Interviewer: How does a small protein grip a site where aromatic and aliphatic side chains lie among lysines and aspartates, many of them on loops? The target is a lipid/polyisoprenoid-binding YceI-like domain-containing protein from Flavobacterium, and the binder is a helical 70-residue minibinder.

Target sequence: MNILKSFALAILVTLGGLTTTAQTSKKVDASKSKVLWLAKKFGGQHDGDIKLKEGQLIFNGKELKGGNFTVDMTTINTLDLQGEWKNKLDVHLKDGDFFAVDKFPTSTLVFKKIGKKSTNTYSIEADLTIKGITNPIKFDLVTNKNVASATLMVDRTKYDVKYASKNFGALADKAIDDEFELKVQLKY

Starting binder: SLAETVIELGRNDPGSLLEYLVSYIAKYPDAMEELFEGQEVLEELVEENPDNEDIAEAAKKLKRYIIWAQ

The predicted pose of the binder on its target:
């Protein structure tokens, strides 16, 4: 019976445990987070918000290592219009010639490559999936305490959202810009 | 007027409605009073002709243009 062998094995296990830094998943608080959208069009713009369904940032110590997010497309909400016109725009944004939300109720974003630009700023390359179509997108993520912020420019035509696109047959003075802006503030 | 032309085309040549609307909007994109009146007439035409695809498509086009123009 070799008690010394048992102690040596225990020491190796504890040394292995000390050198292992577990990745920590920090769940986003969807109710305290904001995703604001901006769509430019002939003669002006429309803006609103949309809700995250869920999301997380993955850290190794203080270093960002990953992230994945799900957007609830059924929550598209126009903020710059009220009443009848708000309802009509929200209905169109969910319709088949736009986001087709009945068929595609969620969109997702998954971090693929993360570079560090400065202490609190990361360059992100991510896979964005909208209407079941996945394309790469790049943006900067800025962290400050338990808040992460980003601005994304999304080309909707890469996701088969072509209504009133100048590049897909719309007259230029009746077009909706192909890019829409997302301003994101994640609380975690 | 847009409303008068829409009535005439809707009754006599509904297949020309969409092309006419696109041309009208291109020329008069800010004529909201005329566009609202045309929309009212087109919605009546849809009710009178529920199976006519040309009338329905024209009504959809004008409705969505007006929504985004707000």
């Amino acid at each position: 019976m070799n008690i010394l062998k048992s102690f040596a094995l225990a020491i190796l296990v504890t040394l292995g445990g000390l050198t292992t830094t577990a990745q920590t998943s920090k769940k986003v608080d969807a109710s305290k987070s904001k995703v604001l959208w901006l769509a430019k069009k002939f003669g002006g713009q429309h803006d609103g918000d949309i809700k995250l369904k869920e999301g997380q940032l993955i850290f190794n110590g203080k270093e960002l290592k990953g992230g994945n997010f799900t957007v609830d497309m059924t929550t598209i909400n126009t903020l710059d219009l009220q009443g009848e016109w708000k309802n009509k725009l929200d209905v169109h944004l969910k319709d088949g010639d736009f986001f087709a939300v009945d068929k595609f109720p969620t969109s997702t974003l998954v971090f693929k490559k993360i570079g560090k630009k400065s202490t609190n700023t990361y360059s992100i390359e991510a896979d964005l999936t909208i209407k079941g179509i996945t394309n790469p997108i790049k943006f900067d993520l800025v962290t400050n305490k338990n808040v992460a912020s980003a601005t994304l420019m999304v080309d909707r035509t890469k996701y088969d959202v072509k209504y009133a696109s100048k590049n897909f047959g719309a007259l230029a003075d009746k077009a909706i810009d192909d890019e829409f802006e997302l301003k994101v503030q994640l609380k975690y | 007027s847009l409303a008068e032309t829409v009535i005439e085309l809707g009754r006599n040549d509904p297949g020309s409605l969409l092309e006419y609307l696109v041309s009208y909007i291109a020329k008069y994109p800010d004529a909201m009073e005329e566009l609202f009146e045309g929309q009212e007439v087109l919605e009546e035409l849809v009710e009178e002709n529920p199976d006519n695809e040309d009338i329905a498509e024209a009504a959809k086009k004008l409705k969505r243009y007006i929504i985004w123009a707000q």

Designer: It has to cover greasy surface without stranding charges away from water. Every structure and effect we discuss is predicted, and none rests on measurement.

Interviewer: What comes of p.Ala26Ile + p.Gln70Phe in the binder?

Designer: Ala26 on helix 2 grazes target Leu171, Asp173 and Lys174, while the terminal Gln70 rests on target Trp85. The design underperforms the start in silico. It has no reliable placement on the target, so contacts cannot explain the loss.

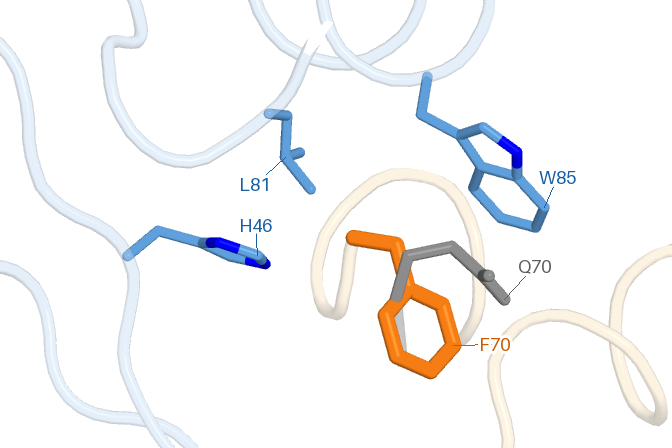
Binder replacement p.Gln70Phe, with the old side chain gray and the new one orange, beside target His46, Leu81 and Trp85 in blue. Only one of the repeated predictions is pictured each time, with dashes for its possible hydrogen bonds; the text goes by what most predictions agree on, which may be fewer bonds.

Interviewer: And p.Ile25Asp + p.Phe36Tyr?

Designer: Ile25 on helix 2 lies against target Lys174, and Phe36 on helix 3 against target Trp85. Predicted binding is weaker, so the start remains the running best. The binding geometry is uncertain; added polarity at either packing position could be responsible.

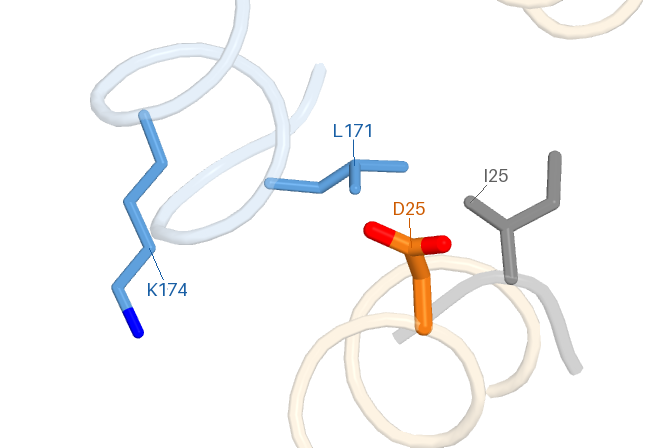
Replacement p.Ile25Asp with target Leu171 and Lys174.

Interviewer: What about p.Val22Leu + p.Lys60Val?

Designer: Val22 on helix 2 brushes target Leu171, and Lys60 on helix 4 just reaches target Asp97. Predicted binding is essentially unchanged, and neither replacement is kept. Leu22 still only brushes Leu171, Val60 has no lasting partner, and binder Pro29 leaves target Lys174.

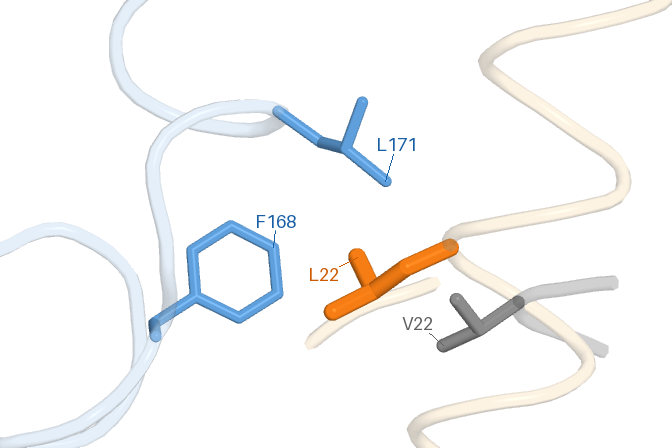
Replacement p.Val22Leu with target Phe168 and Leu171.

Interviewer: How does p.Arg64Asn + p.Tyr65Phe fare?

Designer: Both are on helix 4. Arg64 packs against target His92 and Tyr163 and forms salt bridges with target Asp95 and Asp97; Tyr65 leans on target Lys174. Predicted binding is improved, making this the running best.

Asn64 keeps the packing and hydrogen-bonds to His92, while Phe65 meets target Phe42 and makes a backbone hydrogen bond to Tyr163. The binder shifts: its Leu18 reaches target Ala164, its Val22 reaches Phe42, and its Lys60 pairs with Asp95, though its Pro29 leaves Lys174. The new seating may explain the gain, but this design cannot separate the replacements.

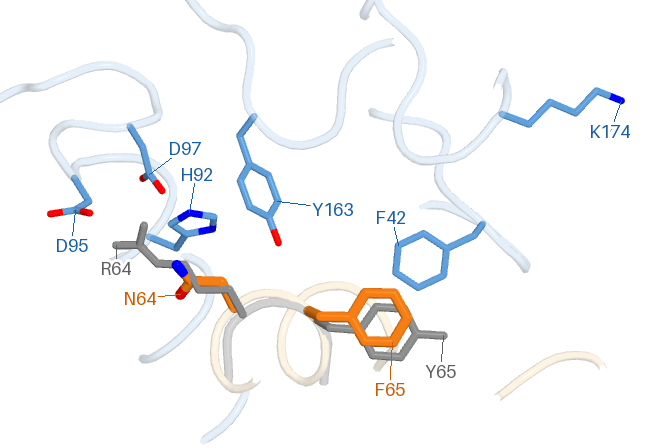
Replacements p.Arg64Asn + p.Tyr65Phe with target Phe42, His92, Asp95, Asp97, Tyr163 and Lys174.

Interviewer: What does p.Glu19Ser do?

Designer: Glu19 on helix 2 has no consistent target contact. The replacement is expected to help and is carried forward. Ser19 settles against target Lys174, perhaps because a short side chain fits more closely there.

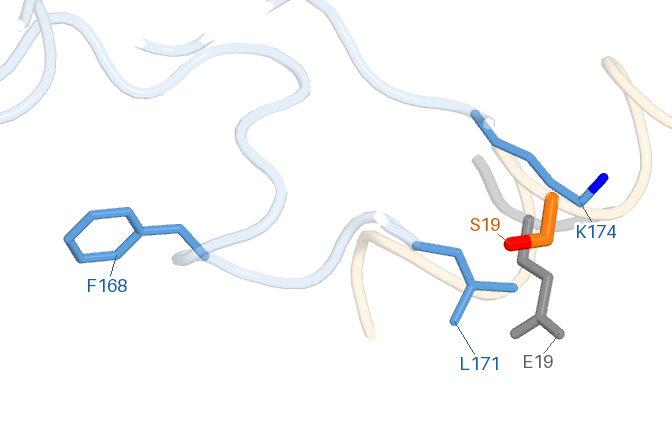
Replacement p.Glu19Ser with target Phe168, Leu171 and Lys174.

Interviewer: And p.Val22Glu?

Designer: Val22 now sits against target Phe42 and Lys174. Predicted binding is far weaker, so valine stays. No dependable pose emerges. A carboxylate probably pays heavily for shedding water beside a phenyl ring, even with a lysine nearby.

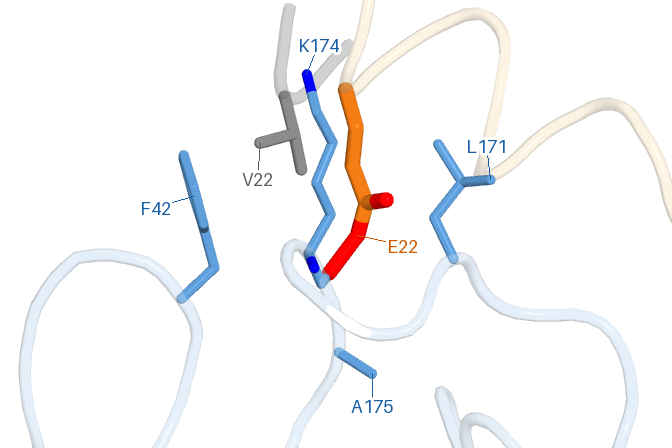
Replacement p.Val22Glu with target Phe42, Leu171, Lys174 and Ala175.

Interviewer: What happens with p.Asp13Glu?

Designer: Asp13, in a binder loop, skims target Gly169. The design is about level by the score and is not adopted. Glu13 holds no regular contact, suggesting a peripheral position.

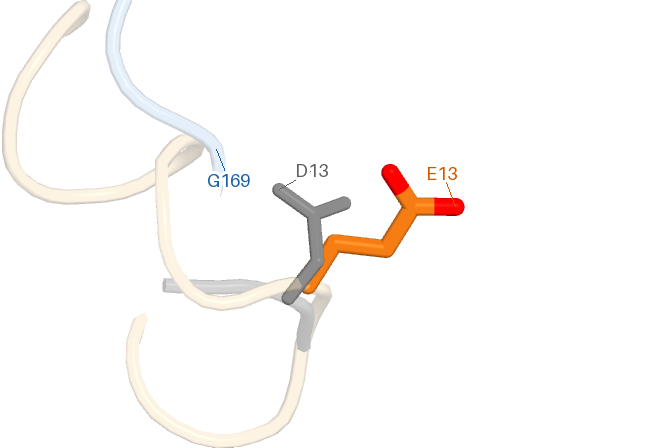
Replacement p.Asp13Glu with target Gly169.

Interviewer: How about p.Leu18Ala + p.Lys61Tyr?

Designer: Leu18 on helix 2 touches target Ala164 and Ala170; Lys61 on helix 4 has no stable partner. This design outperforms the running best in silico and replaces it.

Ala18 retains Ala164, and Tyr61 lies against target Tyr163, adding a backbone hydrogen bond to it. Binder Ser16 gains target Phe168, binder Val22 trades target Lys174 for Ala175, and binder Phe65 and Trp68 lose target Phe42. Aromatic packing is a plausible benefit, although the smaller residue at 18 may also contribute.

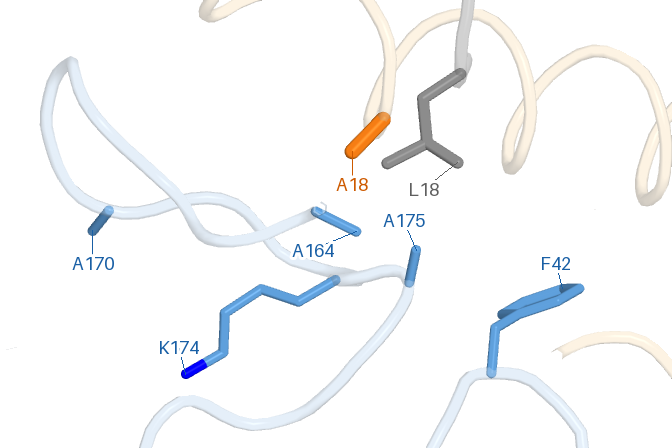
Replacement p.Leu18Ala with target Phe42, Ala164, Ala170, Lys174 and Ala175.

Interviewer: And p.Val22Met + p.Gln70Tyr?

Designer: Val22 nestles against target Phe42 and Ala175, and Gln70 against target Trp85. The design is far inferior by the score and is dropped. Its position on the target is unresolved. Either larger side chain might crowd its neighbours.

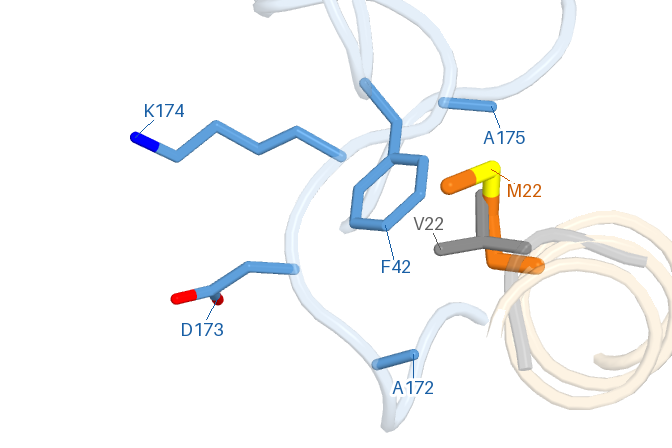
Replacement p.Val22Met with target Phe42, Ala172, Asp173, Lys174 and Ala175.

Interviewer: What follows from p.Gly10Leu + p.Phe36Met + p.Val46Ala + p.Ala69Met?

Designer: Gly10 on helix 1 and Val46 on helix 3 lack regular target contacts. Phe36 rests on target Trp85, and Ala69 on helix 4 makes a backbone hydrogen bond to target Lys41. Predicted binding is stronger, and all four enter the running best.

Met69 keeps that bond and packs against target Lys41, Phe42 and Ala175. Met36 only grazes Trp85, while Leu10 and Ala46 remain unengaged. Binder Ser16 loses target Phe168, and binder Trp68 loses its backbone bond to Lys41. Flexible Met69 may fill space that alanine leaves open, but its share is not isolated.

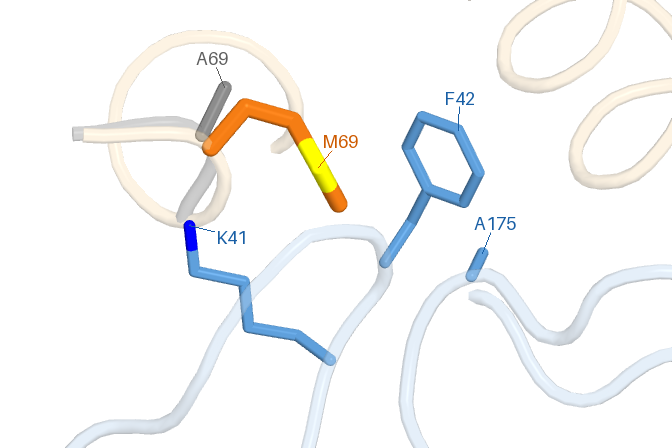
Replacement p.Ala69Met with target Lys41, Phe42 and Ala175.

Interviewer: What about p.Asp13Gln + p.Val22Glu?

Designer: Asp13 now has no steady partner, while Val22 contacts target Phe42, Asp173 and Ala175. Predicted binding is sharply reduced, and the running best stands. Gln13 stays unengaged; Glu22 touches Phe42 and target Lys174. Given its earlier effect alone, glutamate is the likely cause, again putting charge against a nonpolar ring.

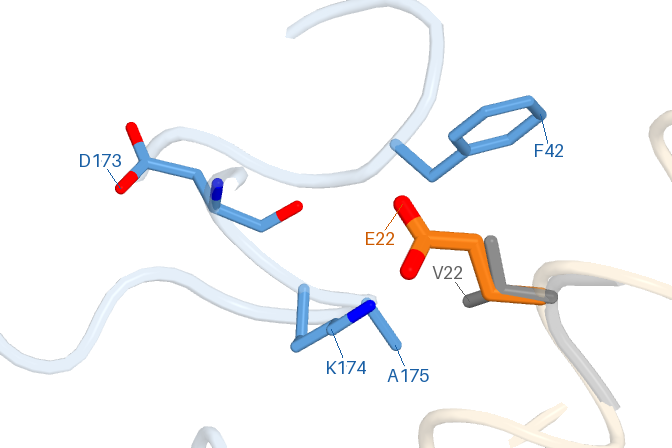
Replacement p.Val22Glu with target Phe42, Asp173, Lys174 and Ala175.

Interviewer: And p.Phe65Tyr?

Designer: Phe65 has its backbone hydrogen bond to target Tyr163. Restoring tyrosine is expected to hurt greatly, so phenylalanine stays. The bond survives, but binder Ala18, Val22 and Ile25 lose target Ala164, Ala175 and Phe42, respectively. The added hydroxyl may disturb how helix 2 sits, an effect reaching beyond the residue's own contacts.

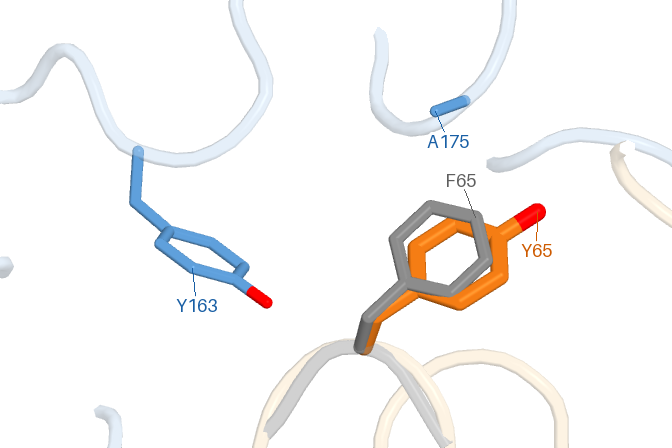
Replacement p.Phe65Tyr with target Tyr163 and Ala175.

Interviewer: How does p.Ile25Lys + p.Leu62Ile compare?

Designer: Ile25 lies on target Phe42; Leu62 on helix 4 has no persistent target contact. The design underperforms in silico and is set aside. Lys25 still reaches Phe42, and Ile62 gains nothing. Lysine may suit the ring less well, or branched isoleucine may unsettle the helix.

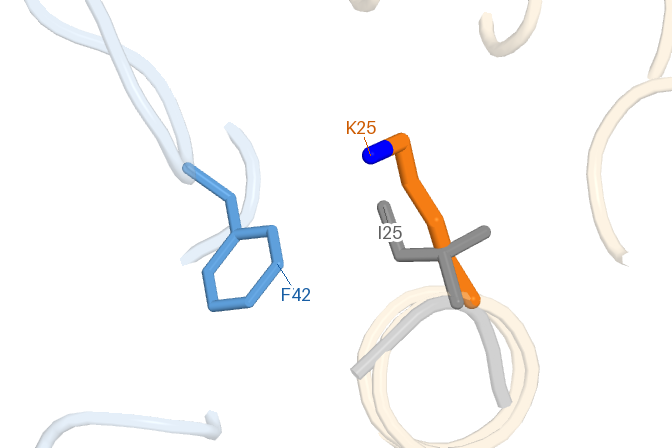
Replacement p.Ile25Lys with target Phe42.

Interviewer: What does p.Ile67Leu do?

Designer: Ile67 on helix 4 fits against target Trp85, Lys88 and Leu89. Predicted binding is reduced, so isoleucine is retained. Leu67 has the same partners, but binder Trp68 loses target Tyr163. The branching at 67 may help position that neighbouring tryptophan.

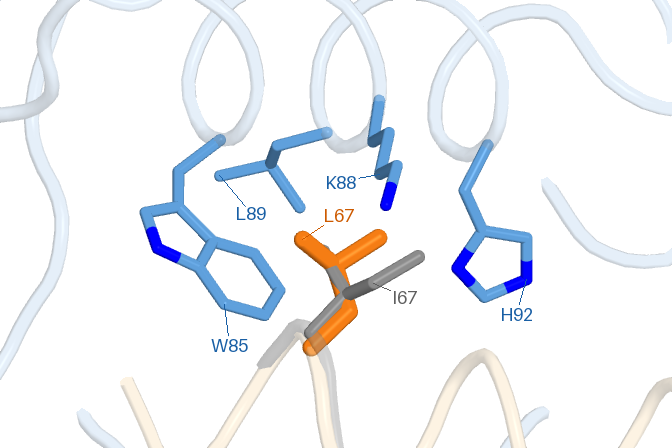
Replacement p.Ile67Leu with target Trp85, Lys88, Leu89 and His92.

Interviewer: And p.Asp13Asn + p.Ile25Val + p.Ala26Leu + p.Gln70Lys?

Designer: Asp13 has no regular partner, Ile25 and Ala26 touch target Phe42, and Gln70 touches target Trp85. The design is inferior by the score and is not kept. The new residues preserve that pattern, while binder Met69 loses target Ala175. Altered packing around Phe42 is possible, but no single replacement can be blamed.

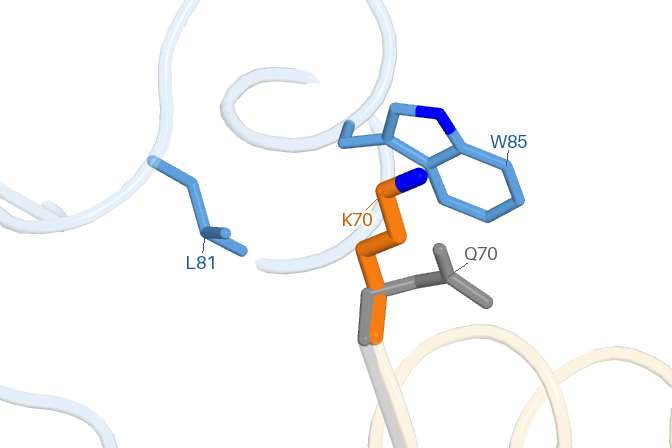
Replacement p.Gln70Lys with target Leu81 and Trp85.

Interviewer: What comes of p.Glu8Asp + p.Glu40Asp?

Designer: Neither Glu8 on helix 1 nor Glu40 on helix 3 consistently meets the target. Predicted binding is about the same, so the running best holds. The aspartates are equally unengaged and preserve the charge, which probably explains the indifference.

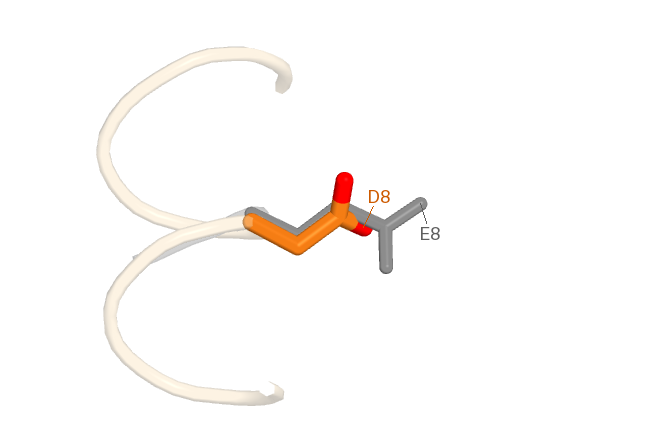
Replacement p.Glu8Asp, with no target residue near enough to draw.

Interviewer: Which design is best overall?

Designer: The one carrying p.Gly10Leu + p.Leu18Ala + p.Glu19Ser + p.Phe36Met + p.Val46Ala + p.Lys61Tyr + p.Arg64Asn + p.Tyr65Phe + p.Ala69Met. Its predicted binding is far stronger than the start's, and its interface is modelled with confidence.

Its sequence: SLAETVIELLRNDPGSLASYLVSYIAKYPDAMEELMEGQEVLEELAEENPDNEDIAEAAKYLKNFIIWMQ

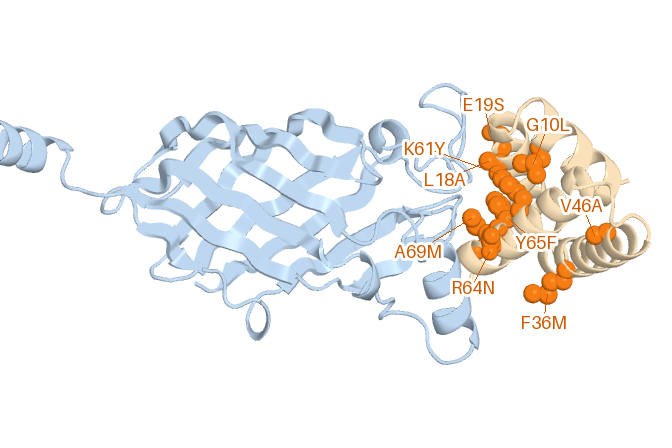
The whole final complex, target pale blue and binder pale orange, with side chains that differ from the start as orange spheres.

Interviewer: So what does this target want from a binder?

Designer: The predictions favor an interface led by helix 4. Binder Trp68, never varied here, sits among target Ala39, Lys41, His46, Leu89, Leu93, Phe98, Tyr163 and Ile176, with a hydrogen bond to target His92 and a backbone one to His46. Beside it, binder Ile67 and Gln70 cover target Trp85, and flexible Met69 reaches target Phe42. Aromatic Tyr61, compact polar Asn64 and Phe65 on the binder engage target Tyr163, while binder Lys60 supplies a positive charge for target Asp95.

On helix 2, they favor small residues at 18 and 19, and nonpolar Val22, Ile25 and Ala26 around target Phe42. They argue most directly against glutamate at 22, tyrosine at 65 and leucine at 67. Methionine at 22, charge at 25, bulk at 26, and aromatics or lysine at 70 also look unfavorable, though only on the evidence of combined replacements.